# Antibody variants against a VbhA domain protein

The target is a bacterial antitoxin VbhA domain-containing protein.

Target sequence: MPKTANGRVLERLLEPVSSSLNEEAARKLIGLRADRKAQARVEELARKCNEGELTPEERAEYETYVLAGDFIAILQAKARLLLSRRGQRA

Starting antibody Fv, with heavy (HC) and light (LC) chains each numbered sequentially: VH: QVQLVQSGAEVKKPGASVKVSCKASGYTFTAYTINWMRQAPGQGLEWMGWIYLRFAYTTYADKFQGRVTFTLDTSISTAYMELSRLRSDDTAVYYCARDLGPFGPSGALDIWGQGTLVTVSS VL: DVVMTQSPLSLPVTLGQPASISCRSSQSYDPSNDGKELHWYLQKPGQSPQLLIYEVSNRASGVPDRFSGSGSGTDFTLKISRVEAEDVGVYYCMQYMQAPATFGQGTKLEIK

In silico complex, binder last:
């Protein structure tokens, strides 16, 4: 359960999707990965953010990655719980 | 130089609580998760849970649910683990560790803190 | 919980010789998720664990190419092609396909 208001809003908005997952979908969500170029780009943008070097375009790009990461993190956490629960297998 | 630096060793009595800190430097703190593990003397590693730092979303292992709390203070790039109602079998070195980065595999923990020994003496 | 069983638990090796460590999962992982979040760590004496291999077969940054990982289903293997003195420590496999994440018991590698 997210501890901040923003995290609670995201979890609430995603609950209809996360509650409808089956095992196959849950496994695919857990396996999501950005390709190597995207991972490297996100790391570079994160470094620039930490150092105050983002341009306005780079900041918009970075914020898009962060939002996508938030969605994926919540969905993956719920998917792992679904796969671990005995009741979900029935 | 990406680092996680943990608070120092603690000695506690049964029934008390302990709060271990894990301070990050050299990277954008909130873009990652922090996982907490422990290792009893002479034993293997045990996962306690994790926290997604952007909005403090927590997952606790069932074994610790109700006794452990993960929190953070983003202003000082620090995560905390508090374990309550301590008993002698909670004696262990406690570790924080982060994952590989955004969109990377969960549980691939590339940077670990140095560990914090918590001793619960009876 | 998924149980990860390592063998051997103690592994004495002569310098320069190969070493192999097995990790077996109590649950089989299907082809779409075949050992994807199965990772290997080394804990050198007196140190924190360090990531060696992530997602079955990918070496972490700075890990020498004499380390390799493989496996699928229930069976996973870490290999060291030629053991060096700096490789001494306890090796752990870890899964996070299901909550809670779980580690193997550890394999202590020593130079004999």
């Amino acid at each position: 359960m997210p501890k901040t208001a923003n995290g609670r809003v995201l979890e609430r908005l995603l609950e209809p999707v996360s509650s409808s997952l089956n095992e196959e979908a849950a496994r695919k969500l857990i396996g999501l990965r950005a390709d190597r170029k995207a991972q490297a780009r996100v790391e570079e943008l994160a470094r620039k953010c930490n150092e105050g070097e983002l341009t306005p375009e780079e900041r918009a790009e970075y914020e898009t990655y962060v939002l996508a990461g938030d969605f994926i993190a919540i969905l993956q956490a719920k998917a792992r719980l679904l796969l671990s629960r005995r009741g979900q297998r029935a | 130089q990406v680092q996680l630096v943990q608070s120092g060793a603690e000695v506690k009595k049964p029934g008390a609580s302990v709060k271990v800190s894990c301070k990050a430097s050299g990277y954008t703190f909130t873009a990652y998760t922090i996982n907490w593990m422990r290792q009893a003397p002479g034993q293997g590693l045990e996962w306690m849970g994790w926290i997604y730092l952007r909005f403090a979303y927590t997952t606790y292992a069932d074994k610790f649910q109700g006794r452990v709390t993960f929190t953070l203070d983003t202003s000082i790039s620090t995560a905390y683990m508090e374990l309550s109602r301590l008993r002698s079998d909670d004696t262990a070195v406690y570790y924080c560790a982060r994952d590989l980065g955004p969109f990377g595999p969960s549980g691939a923990l590339d940077i670990w803190g140095q560990g914090t020994l918590v001793t619960v003496s009876s | 919980d998924v149980v990860m069983t390592q063998s051997p638990l103690s592994l004495p090796v002569t310098l320069g010789q190969p070493a192999s460590i097995s990790c077996r999962s109590s649950q089989s992982y299907d082809p779409s998720n075949d050992g994807k979040e199965l990772h290997w760590y080394l804990q050198k004496p007196g140190q924190s664990p360090q990531l060696l291999i992530y997602e079955v077969s990918n070496r972490a940054s700075g890990v020498p190419d004499r380390f390799s990982g493989s496996g699928s289903g229930t069976d996973f293997t870490l290999k060291i092609s030629r053991v060096e003195a700096e490789d001494v420590g306890v090796y752990y496999c870890m899964q996070y396909m299901q909550a809670p994440a779980t580690f193997g018991q550890g394999t202590k590698l020593e130079i004999k």

Every structure and binding effect described here is computed, not measured.

## 1. LC K36Y

Problem: Does LC K36Y, in CDR-L1, give better predicted affinity than the starting design has?

Solution: No, predicted affinity is about equal. The lysine rests against target G31, whereas the tyrosine finds no lasting contact, which suggests that touching G31 contributes little. The starting design stays.

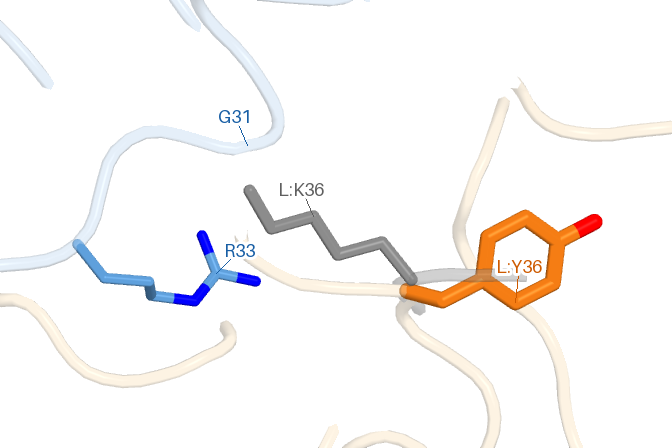
LC K36Y near target G31 and R33, with the old side chain gray, the new one orange and target residues blue. These views use one predicted model apiece and draw its polar contacts as dashes; the text counts only contacts that most of the models share.

## 2. HC A56Q

Problem: How would you characterise the impact of HC A56Q, in CDR-H2, on the bound state?

Solution: The modelled bound state is destabilised, so alanine stays. It only grazes target M1, P2 and K3. Glutamine may be too large beside this end of the target, but the variant yields no reliable structure to confirm that.

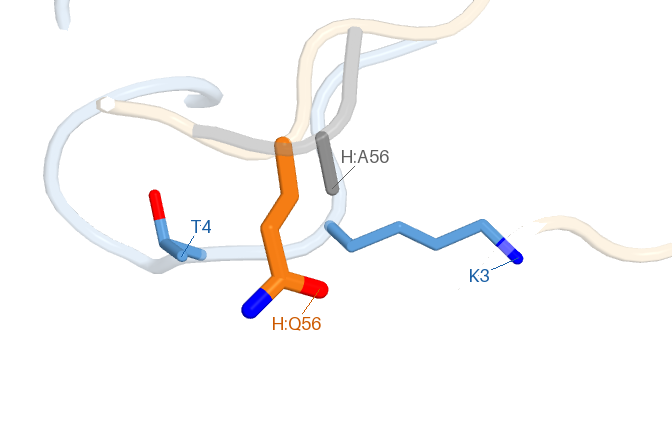
HC A56Q with target K3 and T4.

## 3. HC F103N

Problem: Would you keep or drop the variant with HC F103N in CDR-H3?

Solution: Drop it; predicted binding suffers. The phenylalanine nestles among target A34, V42, Y65, A68, G69 and I72, a largely nonpolar patch. The variant cannot be placed with confidence, but a small polar amide is probably a poor substitute for a ring covering that surface.

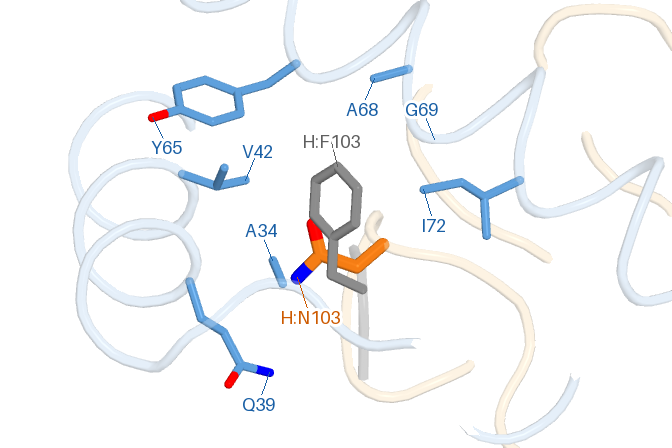
HC F103N with target A34, V42, Y65, A68, G69 and I72.

## 4. LC K36S

Problem: Would LC K36S help or hurt the interaction with the target?

Solution: Neither, really, according to the prediction, and lysine stays. How the serine variant sits on the target is uncertain. Still, with both a large and a small replacement tolerated, the lysine's contact with target G31 looks dispensable.

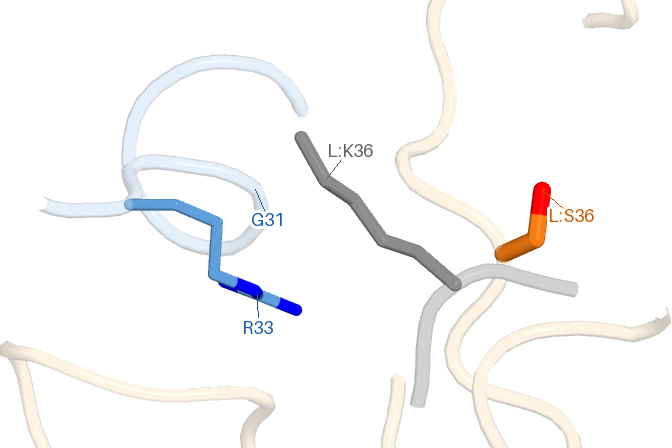
LC K36S with target G31 and R33.

## 5. HC F55I

Problem: What does HC F55I, in CDR-H2, do to binding?

Solution: It enhances predicted binding, making this the best design so far. Both side chains lie against target G7, D70 and I74. Isoleucine gives up the contact with target T4, and its backbone hydrogen-bonds to the backbone of G7 instead of T4.

Nearby, HC Y52 now touches target G69, and HC Y57 gains a hydrogen bond to target E11. The smaller, branched side chain may let the loop settle better while preserving nonpolar contact.

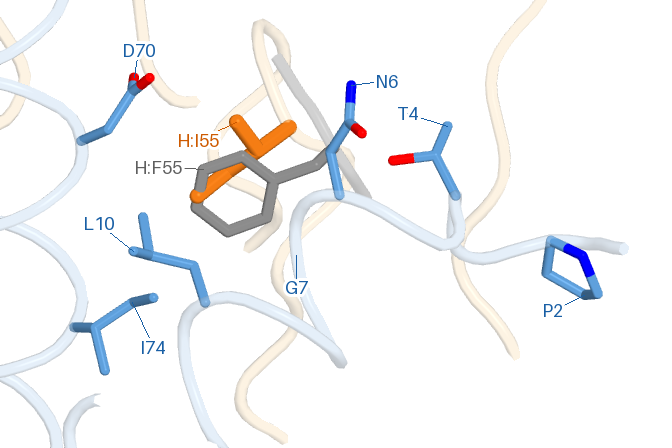
HC F55I with target T4, G7, D70 and I74.

## 6. LC N33I

Problem: If LC N33I went into CDR-L1 of the best design so far, would the complex be more or less stable?

Solution: About equally stable, as computed, so asparagine stays. It only brushes target R27, while isoleucine packs against that residue. However, the backbone hydrogen bond between HC I55 and target G7 disappears. The two changes may cancel, or both may be minor.

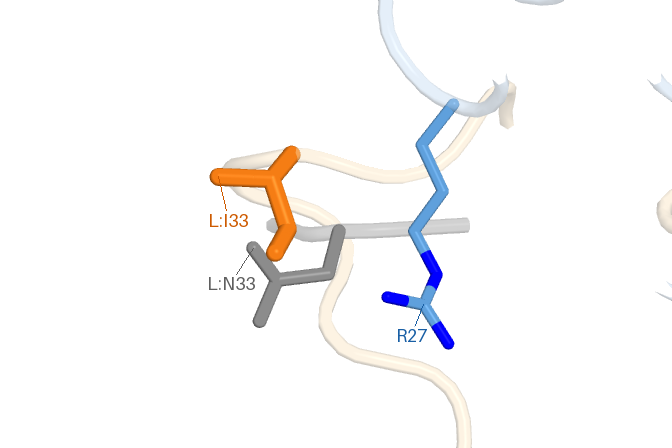
LC N33I with target R27.

## 7. LC E37M

Problem: Does LC E37M, in CDR-L1, give better predicted affinity than the best design so far has?

Solution: No, predicted affinity is about equal, and glutamate stays. Its salt bridges to target R33 and R80 give way to methionine packing against target I30 and R33. HC I55 also loses its backbone hydrogen bond to target G7, and LC A99 its packing against target R80. The new nonpolar contact may offset these losses.

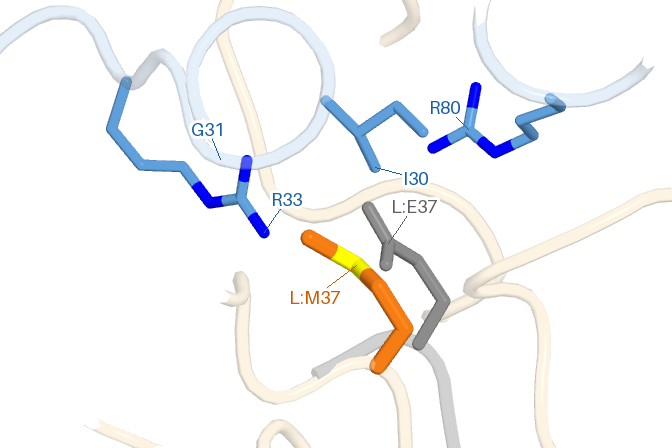
LC E37M with target I30, G31, R33 and R80.

## 8. LC E55D

Problem: How does LC E55D, in CDR-L2, affect the bound state?

Solution: Its predicted stability is essentially unaltered. Aspartate is one carbon shorter than glutamate, yet forms the same salt bridge to target R33, so either acid apparently has enough reach. Glutamate is retained.

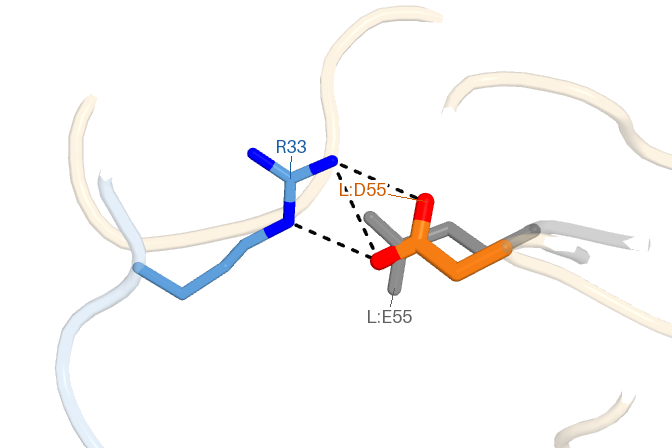
LC E55D with target R33.

## 9. HC S106D

Problem: Would you keep or drop the variant with HC S106D in CDR-H3?

Solution: Either way; predicted binding hardly shifts, and serine stays. Its hydrogen bond to target R80 becomes a salt bridge with added packing. The cost of stripping water from aspartate may cancel the benefit, especially as LC E37 already pairs with that arginine.

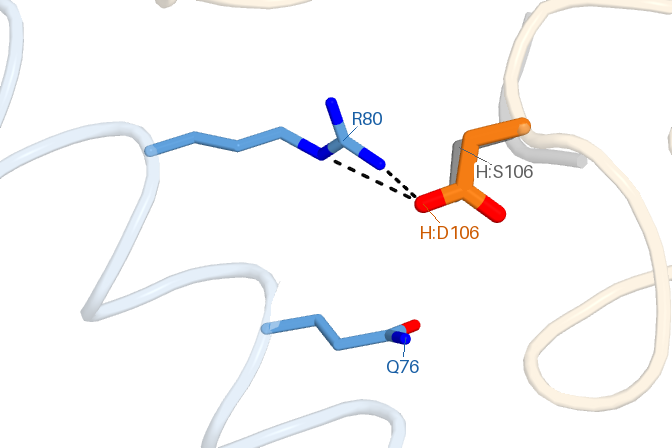
HC S106D with target Q76 and R80.

## 10. HC Y57H

Problem: Would HC Y57H, in CDR-H2, help or hurt the interaction?

Solution: It is predicted to hurt, so tyrosine stays. Tyrosine hydrogen-bonds to target E11 and lies against E11, I74 and A77. There is no dependable structure for the variant, but the shorter histidine plausibly cannot reach both the acid and the nonpolar surface.

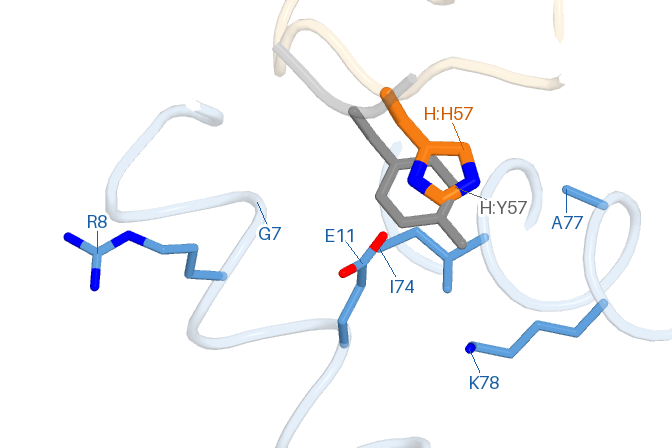
HC Y57H with target G7, E11, I74 and A77.

## 11. HC L53P/LC G35P

Problem: What does HC L53P/LC G35P, in CDR-H2 and CDR-L1 respectively, do to binding?

Solution: The pair enhances predicted binding, and both substitutions are carried forward. HC position 53 makes no persistent target contact with either residue. LC G35 only skims target I30, whereas proline presses against target R27 and I30. Elsewhere, HC W50 gains contact with target A73, and HC S106 loses its hydrogen bond to target R80.

Proline restricts the backbone and may hold either loop in a useful shape. Because the substitutions arrive together, neither can take the credit alone.

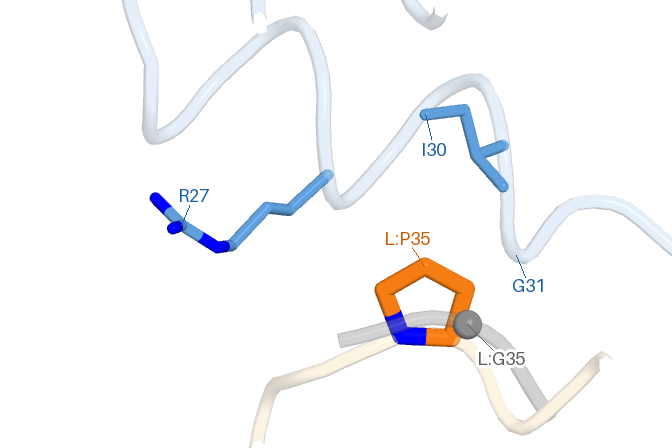
LC G35P with target R27, I30 and G31.

## 12. LC E37L

Problem: With LC E37L in the binder, would the complex be more or less stable?

Solution: It is predicted to be about equally stable, and glutamate stays. Leucine loses the salt bridges to target R33 and R80 and makes only glancing contact with them and I30, while HC S106 regains its hydrogen bond to R80. Since methionine is tolerated too, a charge here seems optional.

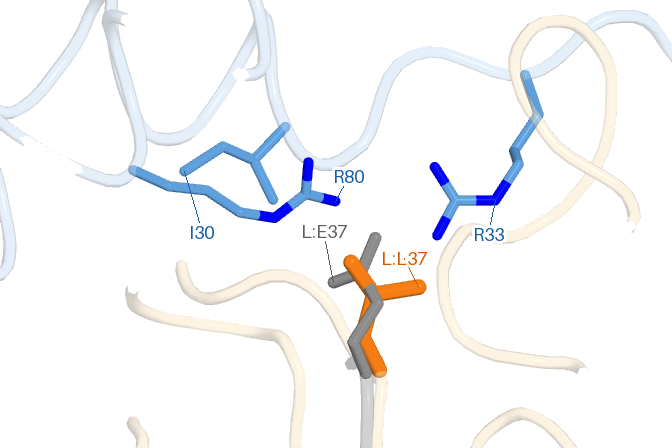
LC E37L with target I30, R33 and R80.

## 13. HC A31L

Problem: Does HC A31L, in CDR-H1, give better predicted affinity than the best design so far has?

Solution: Yes, predicted affinity is better, and leucine is carried forward. Alanine has no consistent contact with the target, while leucine reaches target V42, E43 and A46 on neighbouring turns of a helix. The longer nonpolar side chain probably buries surface that alanine leaves uncovered.

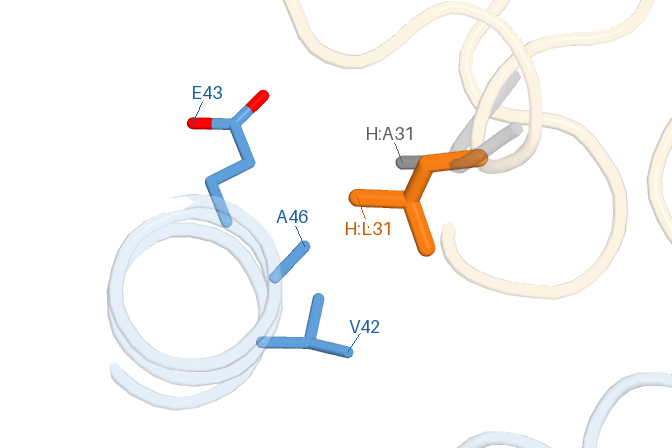
HC A31L with target V42, E43 and A46.

## 14. HC G101Y

Problem: How would you characterise the impact of HC G101Y, in CDR-H3, on the bound state?

Solution: The modelled bound state is destabilised, so glycine stays. Glycine has no regular target contact, whereas tyrosine touches target A73 and Q76 and hydrogen-bonds to Q76 and the backbone of I72.

Its neighbours lose out, however. HC P102 no longer rests on target I72 and A73, and HC F103 loses its backbone hydrogen bond to target A34. The bulky ring likely disturbs the loop's fit by more than its own contacts repay.

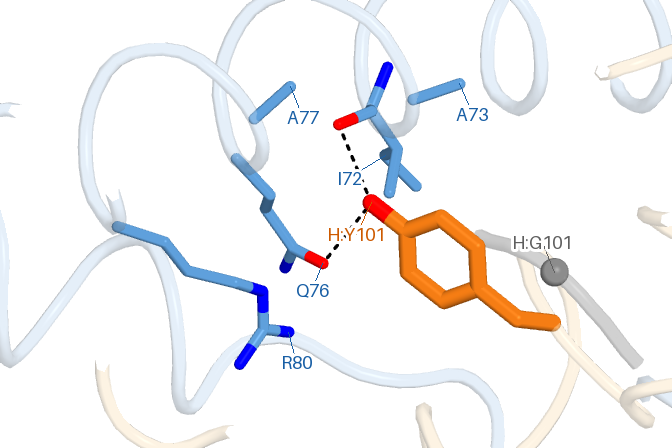
HC G101Y with target I72, A73, Q76, A77 and R80.

## 15. LC P35H

Problem: Would you keep the LC P35H variant or drop it?

Solution: Either way; predicted binding is about the same, and proline stays. Histidine gives up the packing against target R27 and I30 without a stable replacement. Those contacts therefore seem insufficient to explain the gain from the paired prolines, although this variant does not isolate HC L53P because it does not restore glycine.

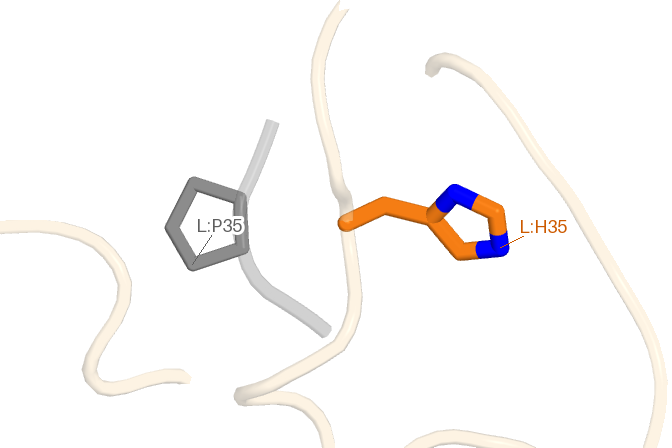
LC P35H, with the old binder overlaid on the new pose and no target residue near enough to draw.

## The resulting design

The best design overall carries HC A31L/L53P/F55I and LC G35P. It is predicted to bind far better than the starting design, and its interface is modelled with confidence.

Final sequence: VH: QVQLVQSGAEVKKPGASVKVSCKASGYTFTLYTINWMRQAPGQGLEWMGWIYPRIAYTTYADKFQGRVTFTLDTSISTAYMELSRLRSDDTAVYYCARDLGPFGPSGALDIWGQGTLVTVSS VL: DVVMTQSPLSLPVTLGQPASISCRSSQSYDPSNDPKELHWYLQKPGQSPQLLIYEVSNRASGVPDRFSGSGSGTDFTLKISRVEAEDVGVYYCMQYMQAPATFGQGTKLEIK

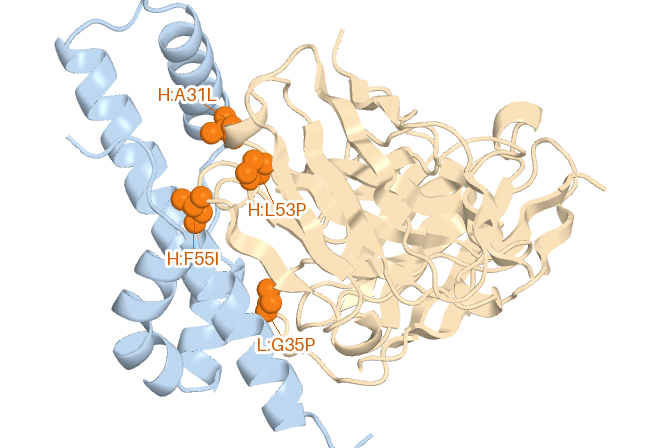
The whole final complex, with the target pale blue, the binder pale orange and side chains that differ from the start as orange spheres.

## What this target wants from a binder

The predictions favor well-fitted nonpolar side chains on the heavy-chain loops. These include phenylalanine at HC 103 against target A34, Y65 and G69, leucine at HC 31 against target V42, E43 and A46, and isoleucine over phenylalanine at HC 55 beside target G7, D70 and I74. At HC 57 they favor tyrosine, which combines packing with a hydrogen bond to target E11.

Charged partners complete the modelled interface: HC R54 pairs with target D70, LC D34 with target R27, LC E55 with target R33, and LC E37 with target R33 and R80. The first two are untested, LC 55 accepts either acid, and LC 37 also accepts methionine or leucine. The single substitutions at LC 33, 35 and 36 and HC 106 make little predicted difference.

The predictions argue against exchanging the rings at HC 57 and 103 for smaller polar groups, and against putting large side chains in place of HC A56 or G101. They favor added bulk where it reaches uncovered target surface while leaving neighbouring contacts intact.